# Antibody variants against an ArsR family regulator

The target is an ArsR family transcriptional regulator from Thermoproteota.

Target sequence: MSLELSVVYEDNEVVVFKAPHDEELVELVHNYIKKKGRPVTWKELREVFGGIAGEDRLRKALHKLRERGLLIEVRGGIYATIDMPGAEKLLELMKKFKKLKKEHIEAVFGRIDTN

Starting antibody Fv, numbered sequentially along each chain: VH: DVQLQESGPSLVKPSQTLSLTCSVTGDSISSGSWSWIRKFPGNRLEYMGYVDDEGDAIYNPSLKSRISITRDTSKNQYYLDLNSVTTEDTATYYCANRLGQYWGQGTLVTVSA VL: DIVLTQSPATLSVTPGNSVSLSCRASQSILFLLHWYQQKSHESPRLLIKAADIRESGIPSRFSGSGSGTDFTLSINSVETEDFGMYFCQQALQDPTTFGGGTKLEIK

Modelled complex:
Amino acid sequence: MSLELSVVYEDNEVVVFKAPHDEELVELVHNYIKKKGRPVTWKELREVFGGIAGEDRLRKALHKLRERGLLIEVRGGIYATIDMPGAEKLLELMKKFKKLKKEHIEAVFGRIDTN
Amino acid sequence: DVQLQESGPSLVKPSQTLSLTCSVTGDSISSGSWSWIRKFPGNRLEYMGYVDDEGDAIYNPSLKSRISITRDTSKNQYYLDLNSVTTEDTATYYCANRLGQYWGQGTLVTVSA
Amino acid sequence: DIVLTQSPATLSVTPGNSVSLSCRASQSILFLLHWYQQKSHESPRLLIKAADIRESGIPSRFSGSGSGTDFTLSINSVETEDFGMYFCQQALQDPTTFGGGTKLEIK
């Protein structure tokens, strides 16, 4: 999945994209995770968004998504959208466990790269 | 693609130690949990134990005094040692990741005098 | 240990018909039940994880349902390649345990 960014400059050698403002970044991050259909790690988000937003802006975007009830942090640094298939099972486990183990997430979604 | 392959002896004498190796390719064993499972004659499966992503092993209590599961992350291999075997330990031994998505082909180990 | 009881032990079916296989746990395992297929001379193959989530690459004719103690694997329109052993496994409590299996055979 490619990110849809606005072009601000283009010539025969280079294309320069407009960095997203904060609300555009929130939307881009939300859509990325939603289309993946599986939980994503902080590492994966840095790799995807690191060229267009700094880490502080990316963390702020994730915080906004969580505040809006659109994203859950199922374990530190691992994020899923609330409507993602399988997320309801993780929410059920989160009612029973203070903090989900990697095994709980993997039972629903398979191996997650946590490097 | 993740692939697992068991290796080791096919015949072990009673009272000896059964030692098996699982070689893993396509994934690093340091980031997951890795299991040994055996299938007895008669199609009964027994989960023997696993080594987790921190290198700690968790064993089936029925085997706890006899089993050791270890790993070598530099070789991307993990191991089964089963001490003091008897003919009752004759089975096909599988390595698999803990979720059961990837399995080795299995190796038949016969315990016989 | 959590005991998983699979029934029936053997299920004879004509290809094209649908079947349901049962797995009952001795205590609640929430939804943490996996289903495997094992054909002769092959390793087990994960079909369904977490009660009802089909593993990638598994045909849509396989589906799982249930929670708590009662679980079902359904195969719609059985094909000749589906014959073999089916095992359930609970993943809630160590030691993880397997059911005794159901043999699916041609009628």
């Amino acid at each position: 999945m490619s990110l849809e960014l606005s072009v601000v400059y283009e010539d025969n050698e280079v294309v320069v994209f407009k960095a997203p403002h904060d609300e555009e970044l929130v939307e881009l991050v939300h859509n990325y995770i939603k289309k993946k259909g599986r939980p994503v790690t902080w590492k994966e988000l840095r790799e995807v968004f690191g060229g267009i937003a700094g880490e502080d802006r990316l963390r702020k975007a994730l915080h906004k998504l969580r505040e809006r009830g659109l994203l859950i942090e199922v374990r530190g640094g691992i994020y899923a959208t609330i409507d993602m298939p399988g997320a309801e099972k993780l929410l059920e486990l989160m009612k029973k466990f203070k903090k989900l183990k990697k095994e709980h997430i993997e039972a629903v979604f398979g191996r997650i790269d946590t490097n | 693609d993740v692939q697992l392959q068991e290796s080791g002896p096919s015949l072990v004498k009673p009272s000896q130690t059964l030692s098996l190796t699982c070689s893993v390719t396509g994934d690093s064993i340091s980031s997951g949990s890795w299991s040994w499972i055996r299938k007895f004659p008669g199609n009964r499966l027994e989960y023997m134990g696993y080594v987790d992503d921190e290198g700690d092993a968790i064993y089936n209590p029925s085997l706890k005094s006899r089993i050791s599961i270890t790993r070598d992350t530099s070789k991307n291999q993990y191991y089964l040692d089963l001490n003091s075997v008897t003919t009752e330990d004759t089975a096909t031994y599988y390595c698999a990741n803990r979720l059961g998505q990837y399995w080795g082909q299995g190796t038949l180990v016969t315990v016989s005098a | 240990d959590i005991v998983l009881t699979q029934s029936p032990a053997t299920l004879s079916v004509t290809p094209g018909n649908s079947v349901s296989l049962s797995c009952r746990a001795s205590q609640s395992i929430l939804f943490l039940l996996h289903w495997y297929q094992q054909k002769s001379h092959e390793s087990p193959r994960l079909l369904i994880k977490a009660a009802d989530i089909r593993e990638s690459g598994i045909p849509s004719r396989f589906s799982g349902s249930g929670s708590g103690t009662d679980f079902t694997l359904s195969i719609n329109s059985v094909e000749t390649e589906d014959f073999g052993m089916y095992f359930c496994q609970q993943a809630l409590q160590d030691p993880t345990t397997f059911g005794g299996g159901t043999k699916l055979e041609i009628k």

All structures and binding changes here come from computational prediction, not measurement.

## 1. Heavy-chain L99Y / light-chain F31G

L99 sits in CDR-H3 and F31 in CDR-L1. The starting design, the first parent, has no reliable pose, so neither has assignable contacts. L99Y/F31G: a worse predicted binder. The variant also lacks a dependable pose, leaving the cause unknown.

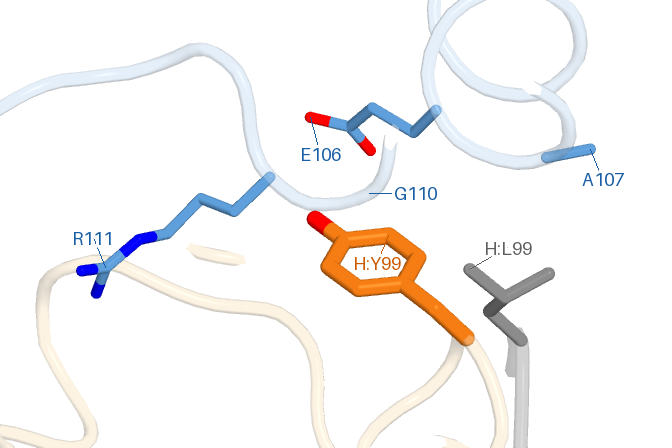
Heavy-chain L99Y with target E106, A107, G110 and R111, showing the old side chain in gray, the new in orange and target residues in blue. In every panel, a dashed line is a polar contact in that particular model; a bond that most other predictions lack is treated as absent in the text.

## 2. Heavy-chain D53Q

D53, in CDR-H2, has no established partner. When D53Q is modeled, the complex is destabilized. The change removes a negative charge, but the placement is too uncertain to say why that might matter.

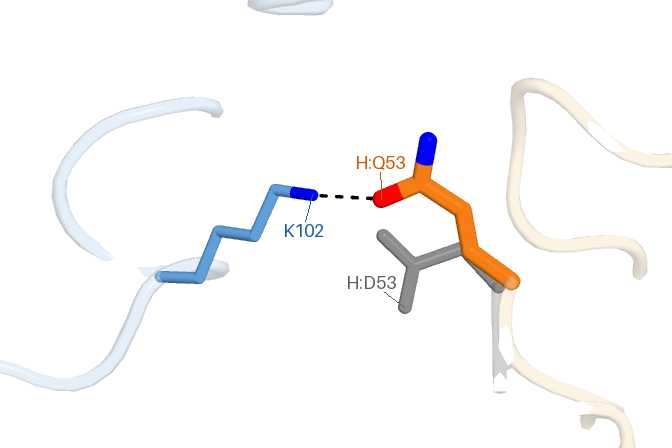
Heavy-chain D53Q with target K102, the old binder laid onto the new pose.

## 3. Heavy-chain D53Y

The same aspartate becomes aromatic. Entry for D53Y: a predicted regression from the parent. No trustworthy contacts emerge, though both neutral replacements fall short of aspartate.

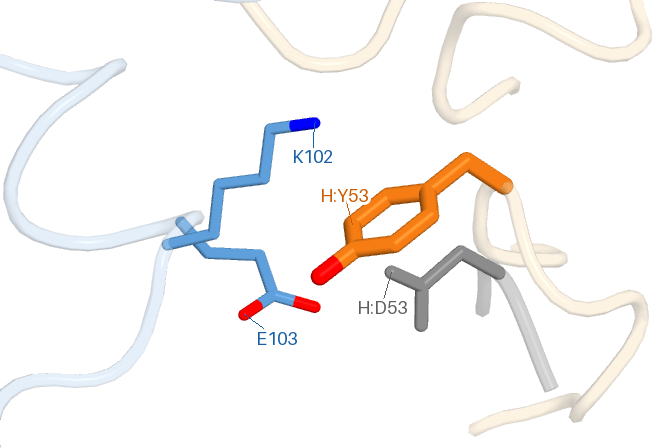
Heavy-chain D53Y with target K102 and E103.

## 4. Heavy-chain S31T / light-chain F31Y

These changes add a methyl in CDR-H1 and a hydroxyl in CDR-L1, at positions without known contacts. Once S31T/F31Y is introduced, predicted binding weakens. The pose remains unresolved and offers no explanation.

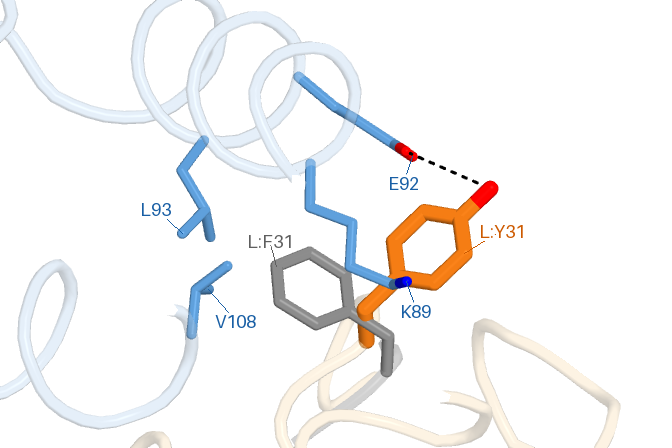
Light-chain F31Y with target K89, E92, L93 and V108.

## 5. Heavy-chain S31G/L99R

CDR-H1 loses a side chain and CDR-H3 gains a positive charge, again with no earlier contacts to compare. Here is how S31G/L99R fares: it is expected to bind worse. Without a settled pose, the reason is unclear.

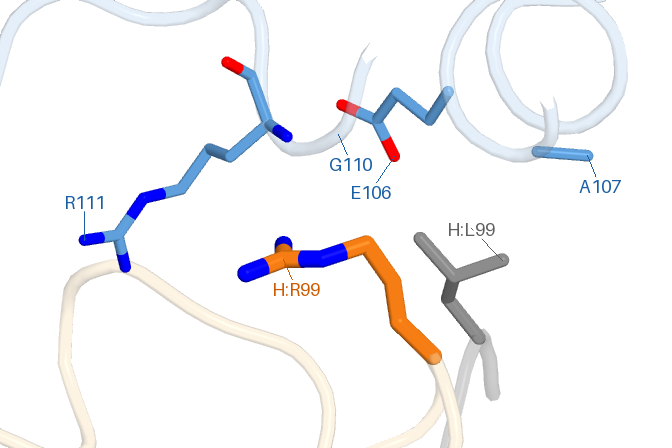
Heavy-chain L99R with target E106, A107, G110 and R111.

## 6. Light-chain K49M

K49 is a framework residue beside CDR-L2, with no defined partner. K49M: a worse computed binder. Methionine keeps a long side chain and drops the charge, but no credible interface shows why this hurts.

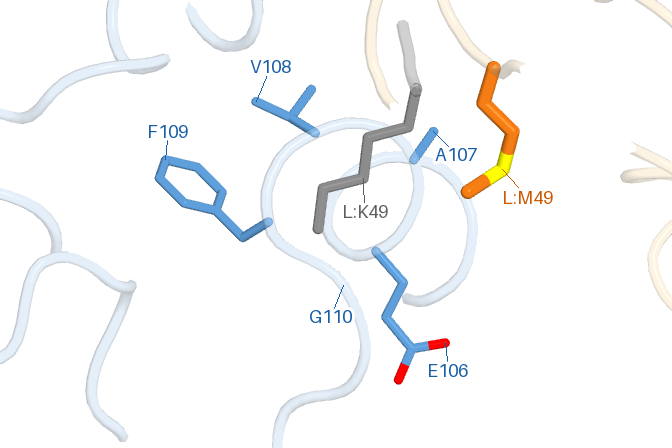
Light-chain K49M with target residues E106 through G110.

## 7. Heavy-chain S31R/S33R

Two CDR-H1 serines without assignable contacts become arginines. When S31R/S33R is modeled, the complex is greatly stabilized, and this variant becomes the parent.

A defined pose appears. R33 forms salt bridges with target E106 and D113 and rests against E103 and K102, despite the lysine's like charge. R31 lies against target D113 and T114, hydrogen-bonding to the D113 backbone. Long, positive side chains probably suit this acidic patch, though the paired change does not separate their contributions.

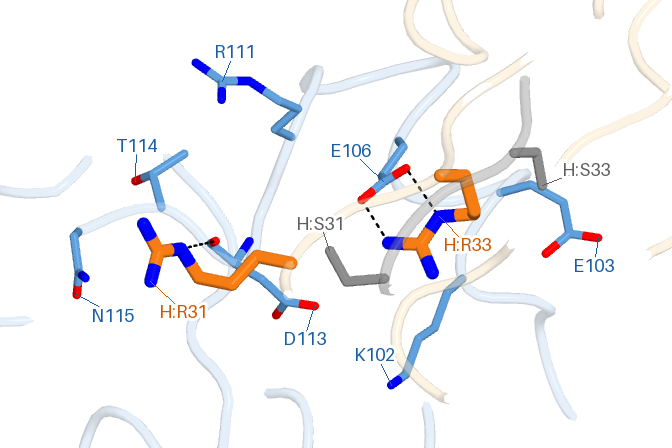
Heavy-chain S31R/S33R with target K102, E103, E106, D113 and T114.

## 8. Light-chain L30R/A50V

L30, in CDR-L1, grazes target L93 and K96. A50, in CDR-L2, sits against target K89 and V108, and its backbone hydrogen-bonds to K89. Entry for L30R/A50V: a large predicted regression from the parent.

The pose becomes unreliable. Arginine may be repelled by K96, or branched valine may crowd a space that fits alanine.

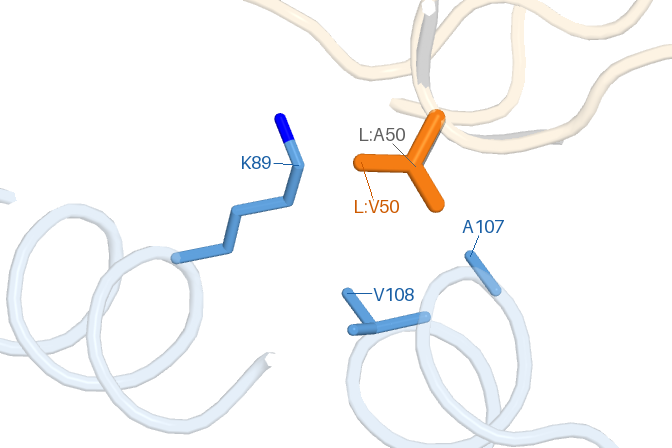
Light-chain A50V with target K89, A107 and V108, the variant laid onto the earlier design's pose.

## 9. Light-chain I53M

I53, in CDR-L2, contacts target K89 and V108. Once I53M is introduced, the antibody becomes a tighter predicted binder, and the change is kept.

Methionine retains both contacts and adds target G86. Its longer, flexible side chain probably reaches this loop more easily while still covering the valine and the lysine's nonpolar stem.

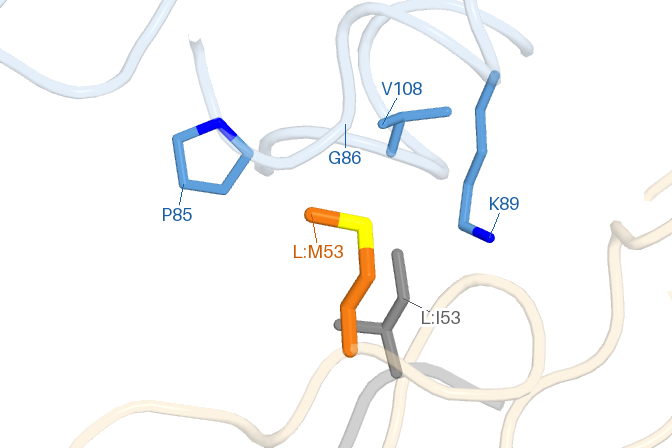
Light-chain I53M with target P85, G86, K89 and V108.

## 10. Heavy-chain D27L/L99G

D27, in CDR-H1, forms a salt bridge with target R111. L99 brushes target E106, A107 and G110. As for D27L/L99G, it is predicted to bind worse, so the parent stays.

L27 only skims R111, and G99 keeps faint contact with E106 and G110. Heavy-chain R33 and R98 gain salt bridges to target E103 and E106, respectively. However, heavy-chain D53 loses its bridge to target K102, and light-chain F31 and A50 leave target V108. The lost charge pairs and a more flexible CDR-H3 could both contribute.

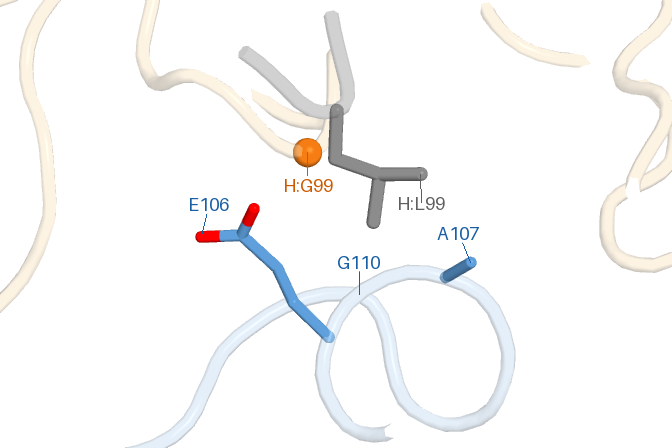
Heavy-chain L99G with target E106, A107 and G110.

## 11. Light-chain D52G/M53G

In CDR-L2, D52 forms a salt bridge with target K89, while M53 covers target G86, K89 and V108. D52G/M53G: a worse modeled binder, and it is not kept.

Neither glycine holds a steady contact. Elsewhere, heavy-chain Y50 loses its hydrogen bond to target E103, and light-chain K49 leaves target V108. New salt bridges, from heavy-chain R98 to target E103 and light-chain D94 to target K101, apparently cannot make up for the lost hold around K89.

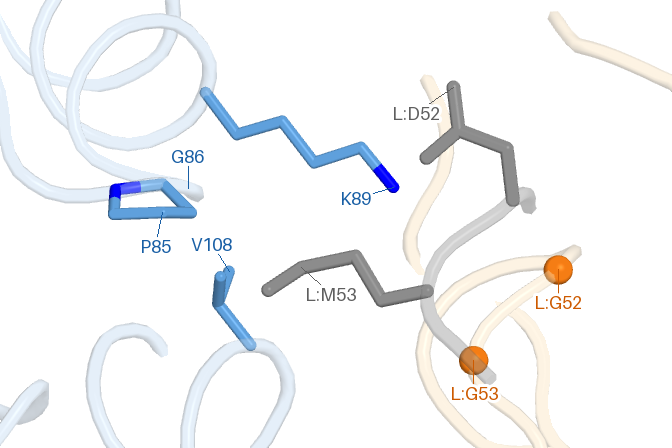
Light-chain D52G/M53G with target P85, G86, K89 and V108.

## 12. Light-chain L32I/D52N

L32, in CDR-L1, rests on target H104, and D52 pairs with target K89. When L32I/D52N is modeled, the complex is strongly destabilized, and the parent stands.

No dependable pose survives. Asparagine cannot form the salt bridge, and isoleucine's branching near the backbone may fit poorly against H104. Both variants that neutralize D52 fare worse, which suggests its charge matters, although each carries a second change.

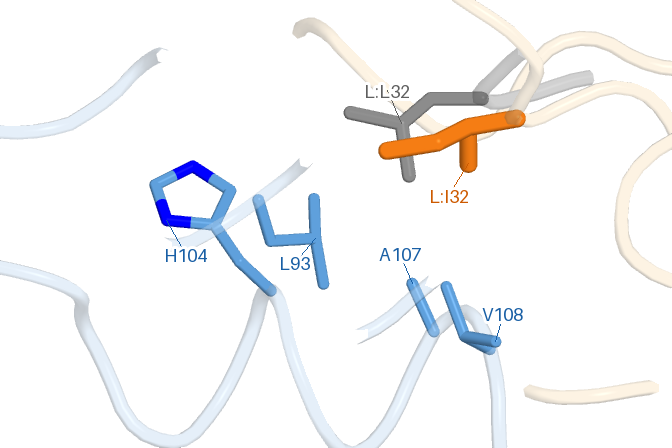
Light-chain L32I with target L93, H104, A107 and V108.

## 13. Heavy-chain L99P / light-chain A91M

L99 lightly touches target E106, A107 and G110, while A91, in CDR-L3, just reaches target H104 and A107. Entry for L99P/A91M: a predicted improvement on the parent. Both changes carry forward.

P99 settles against E106 and G110, and M91 against A107. Heavy-chain Q101 and light-chain K49 gain contact with target G110, and Q101 hydrogen-bonds to the target R111 backbone, while light-chain F31 loses target V108. Proline may stiffen CDR-H3 and methionine may fill space over the small alanine, but neither is tested alone.

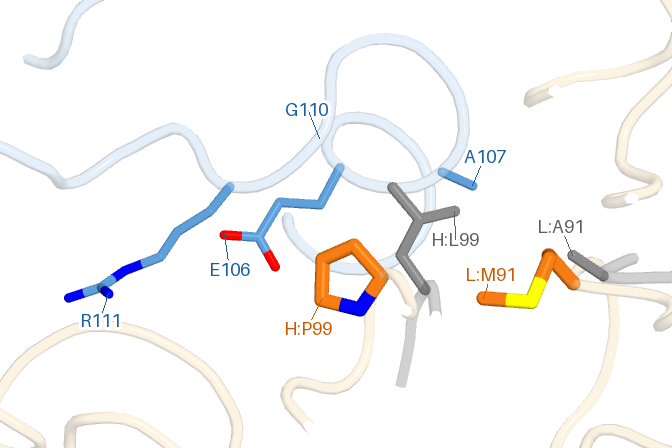
Heavy-chain L99P and light-chain A91M with target E106, A107, G110 and R111.

## 14. Heavy-chain Q101E

Q101, in CDR-H3, lies against target G110 and hydrogen-bonds to the target R111 backbone. Once Q101E is introduced, predicted binding is neither tighter nor weaker, so Q101 stays.

Glutamate keeps both interactions and also leans on R111, without forming a salt bridge. Either side chain can accept a backbone hydrogen bond, which may explain the tie.

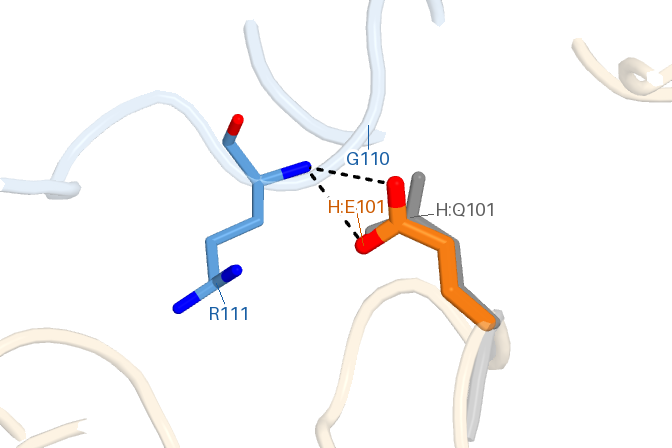
Heavy-chain Q101E with target G110 and R111.

## 15. Heavy-chain R31S

In the current parent, R31 forms a salt bridge with target E47, hydrogen-bonds to target N115 and touches target D113, but sits near positively charged target K43. For R31S, the computed result is about the same binding, and the parent is retained.

Serine still touches D113 and hydrogen-bonds to its backbone and to target R111. These bonds, with relief from K43, may offset the lost interactions. The reversion suggests that R33 is the more important arginine of variant 7, at least in this background.

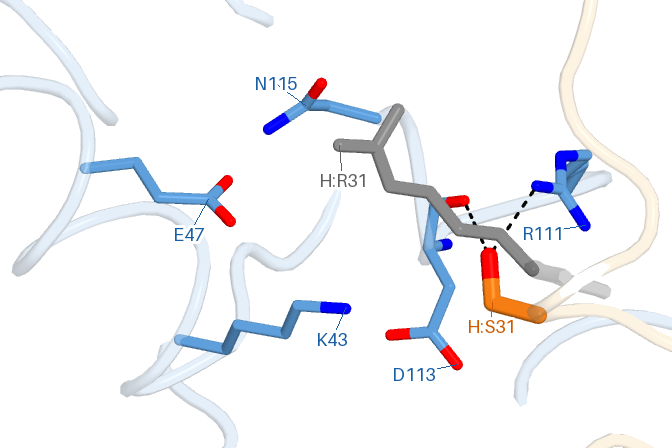
Heavy-chain R31S with target K43, E47, R111, D113 and N115.

## Final design and what the target favors

The best design is variant 13, carrying heavy-chain S31R/S33R/L99P and light-chain I53M/A91M. It has a confidently modeled interface and far better predicted binding than the start.

Final sequences: VH: DVQLQESGPSLVKPSQTLSLTCSVTGDSISRGRWSWIRKFPGNRLEYMGYVDDEGDAIYNPSLKSRISITRDTSKNQYYLDLNSVTTEDTATYYCANRPGQYWGQGTLVTVSA VL: DIVLTQSPATLSVTPGNSVSLSCRASQSILFLLHWYQQKSHESPRLLIKAADMRESGIPSRFSGSGSGTDFTLSINSVETEDFGMYFCQQMLQDPTTFGGGTKLEIK

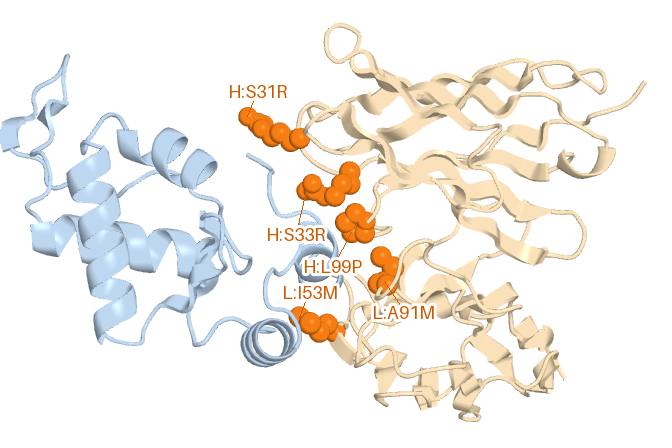
The whole final complex, with the target in pale blue, the binder in pale orange and side chains that differ from the start as orange spheres.

On the heavy chain, the predictions favor complementary charges: R33 toward target E106 and D113, D27 toward target R111, and D53 toward target K102. Heavy-chain Y50 and R98 meet target E103. Position 31 accepts arginine or serine, and position 101 accepts glutamine or glutamate.

Over the small target residues A107 and G110, the models favor close nonpolar contact, supplied by the pairing of light-chain M91 and heavy-chain P99. Around target K89 and V108, they favor a small residue at light-chain 50, an acid at 52 and methionine at 53. Light-chain L30, F31 and L32 add hydrophobic contact along target K89 to H104, and K49 lies against target V108 to G110.

The predictions argue against neutralizing heavy-chain D53 or light-chain K49, although those changes are tested only before a pose emerges. From paired changes, they also caution against removing the acids at heavy-chain 27 and light-chain 52, putting glycine in these contact loops, placing positive charge near target K96, and introducing β-branched side chains at light-chain 32 or 50.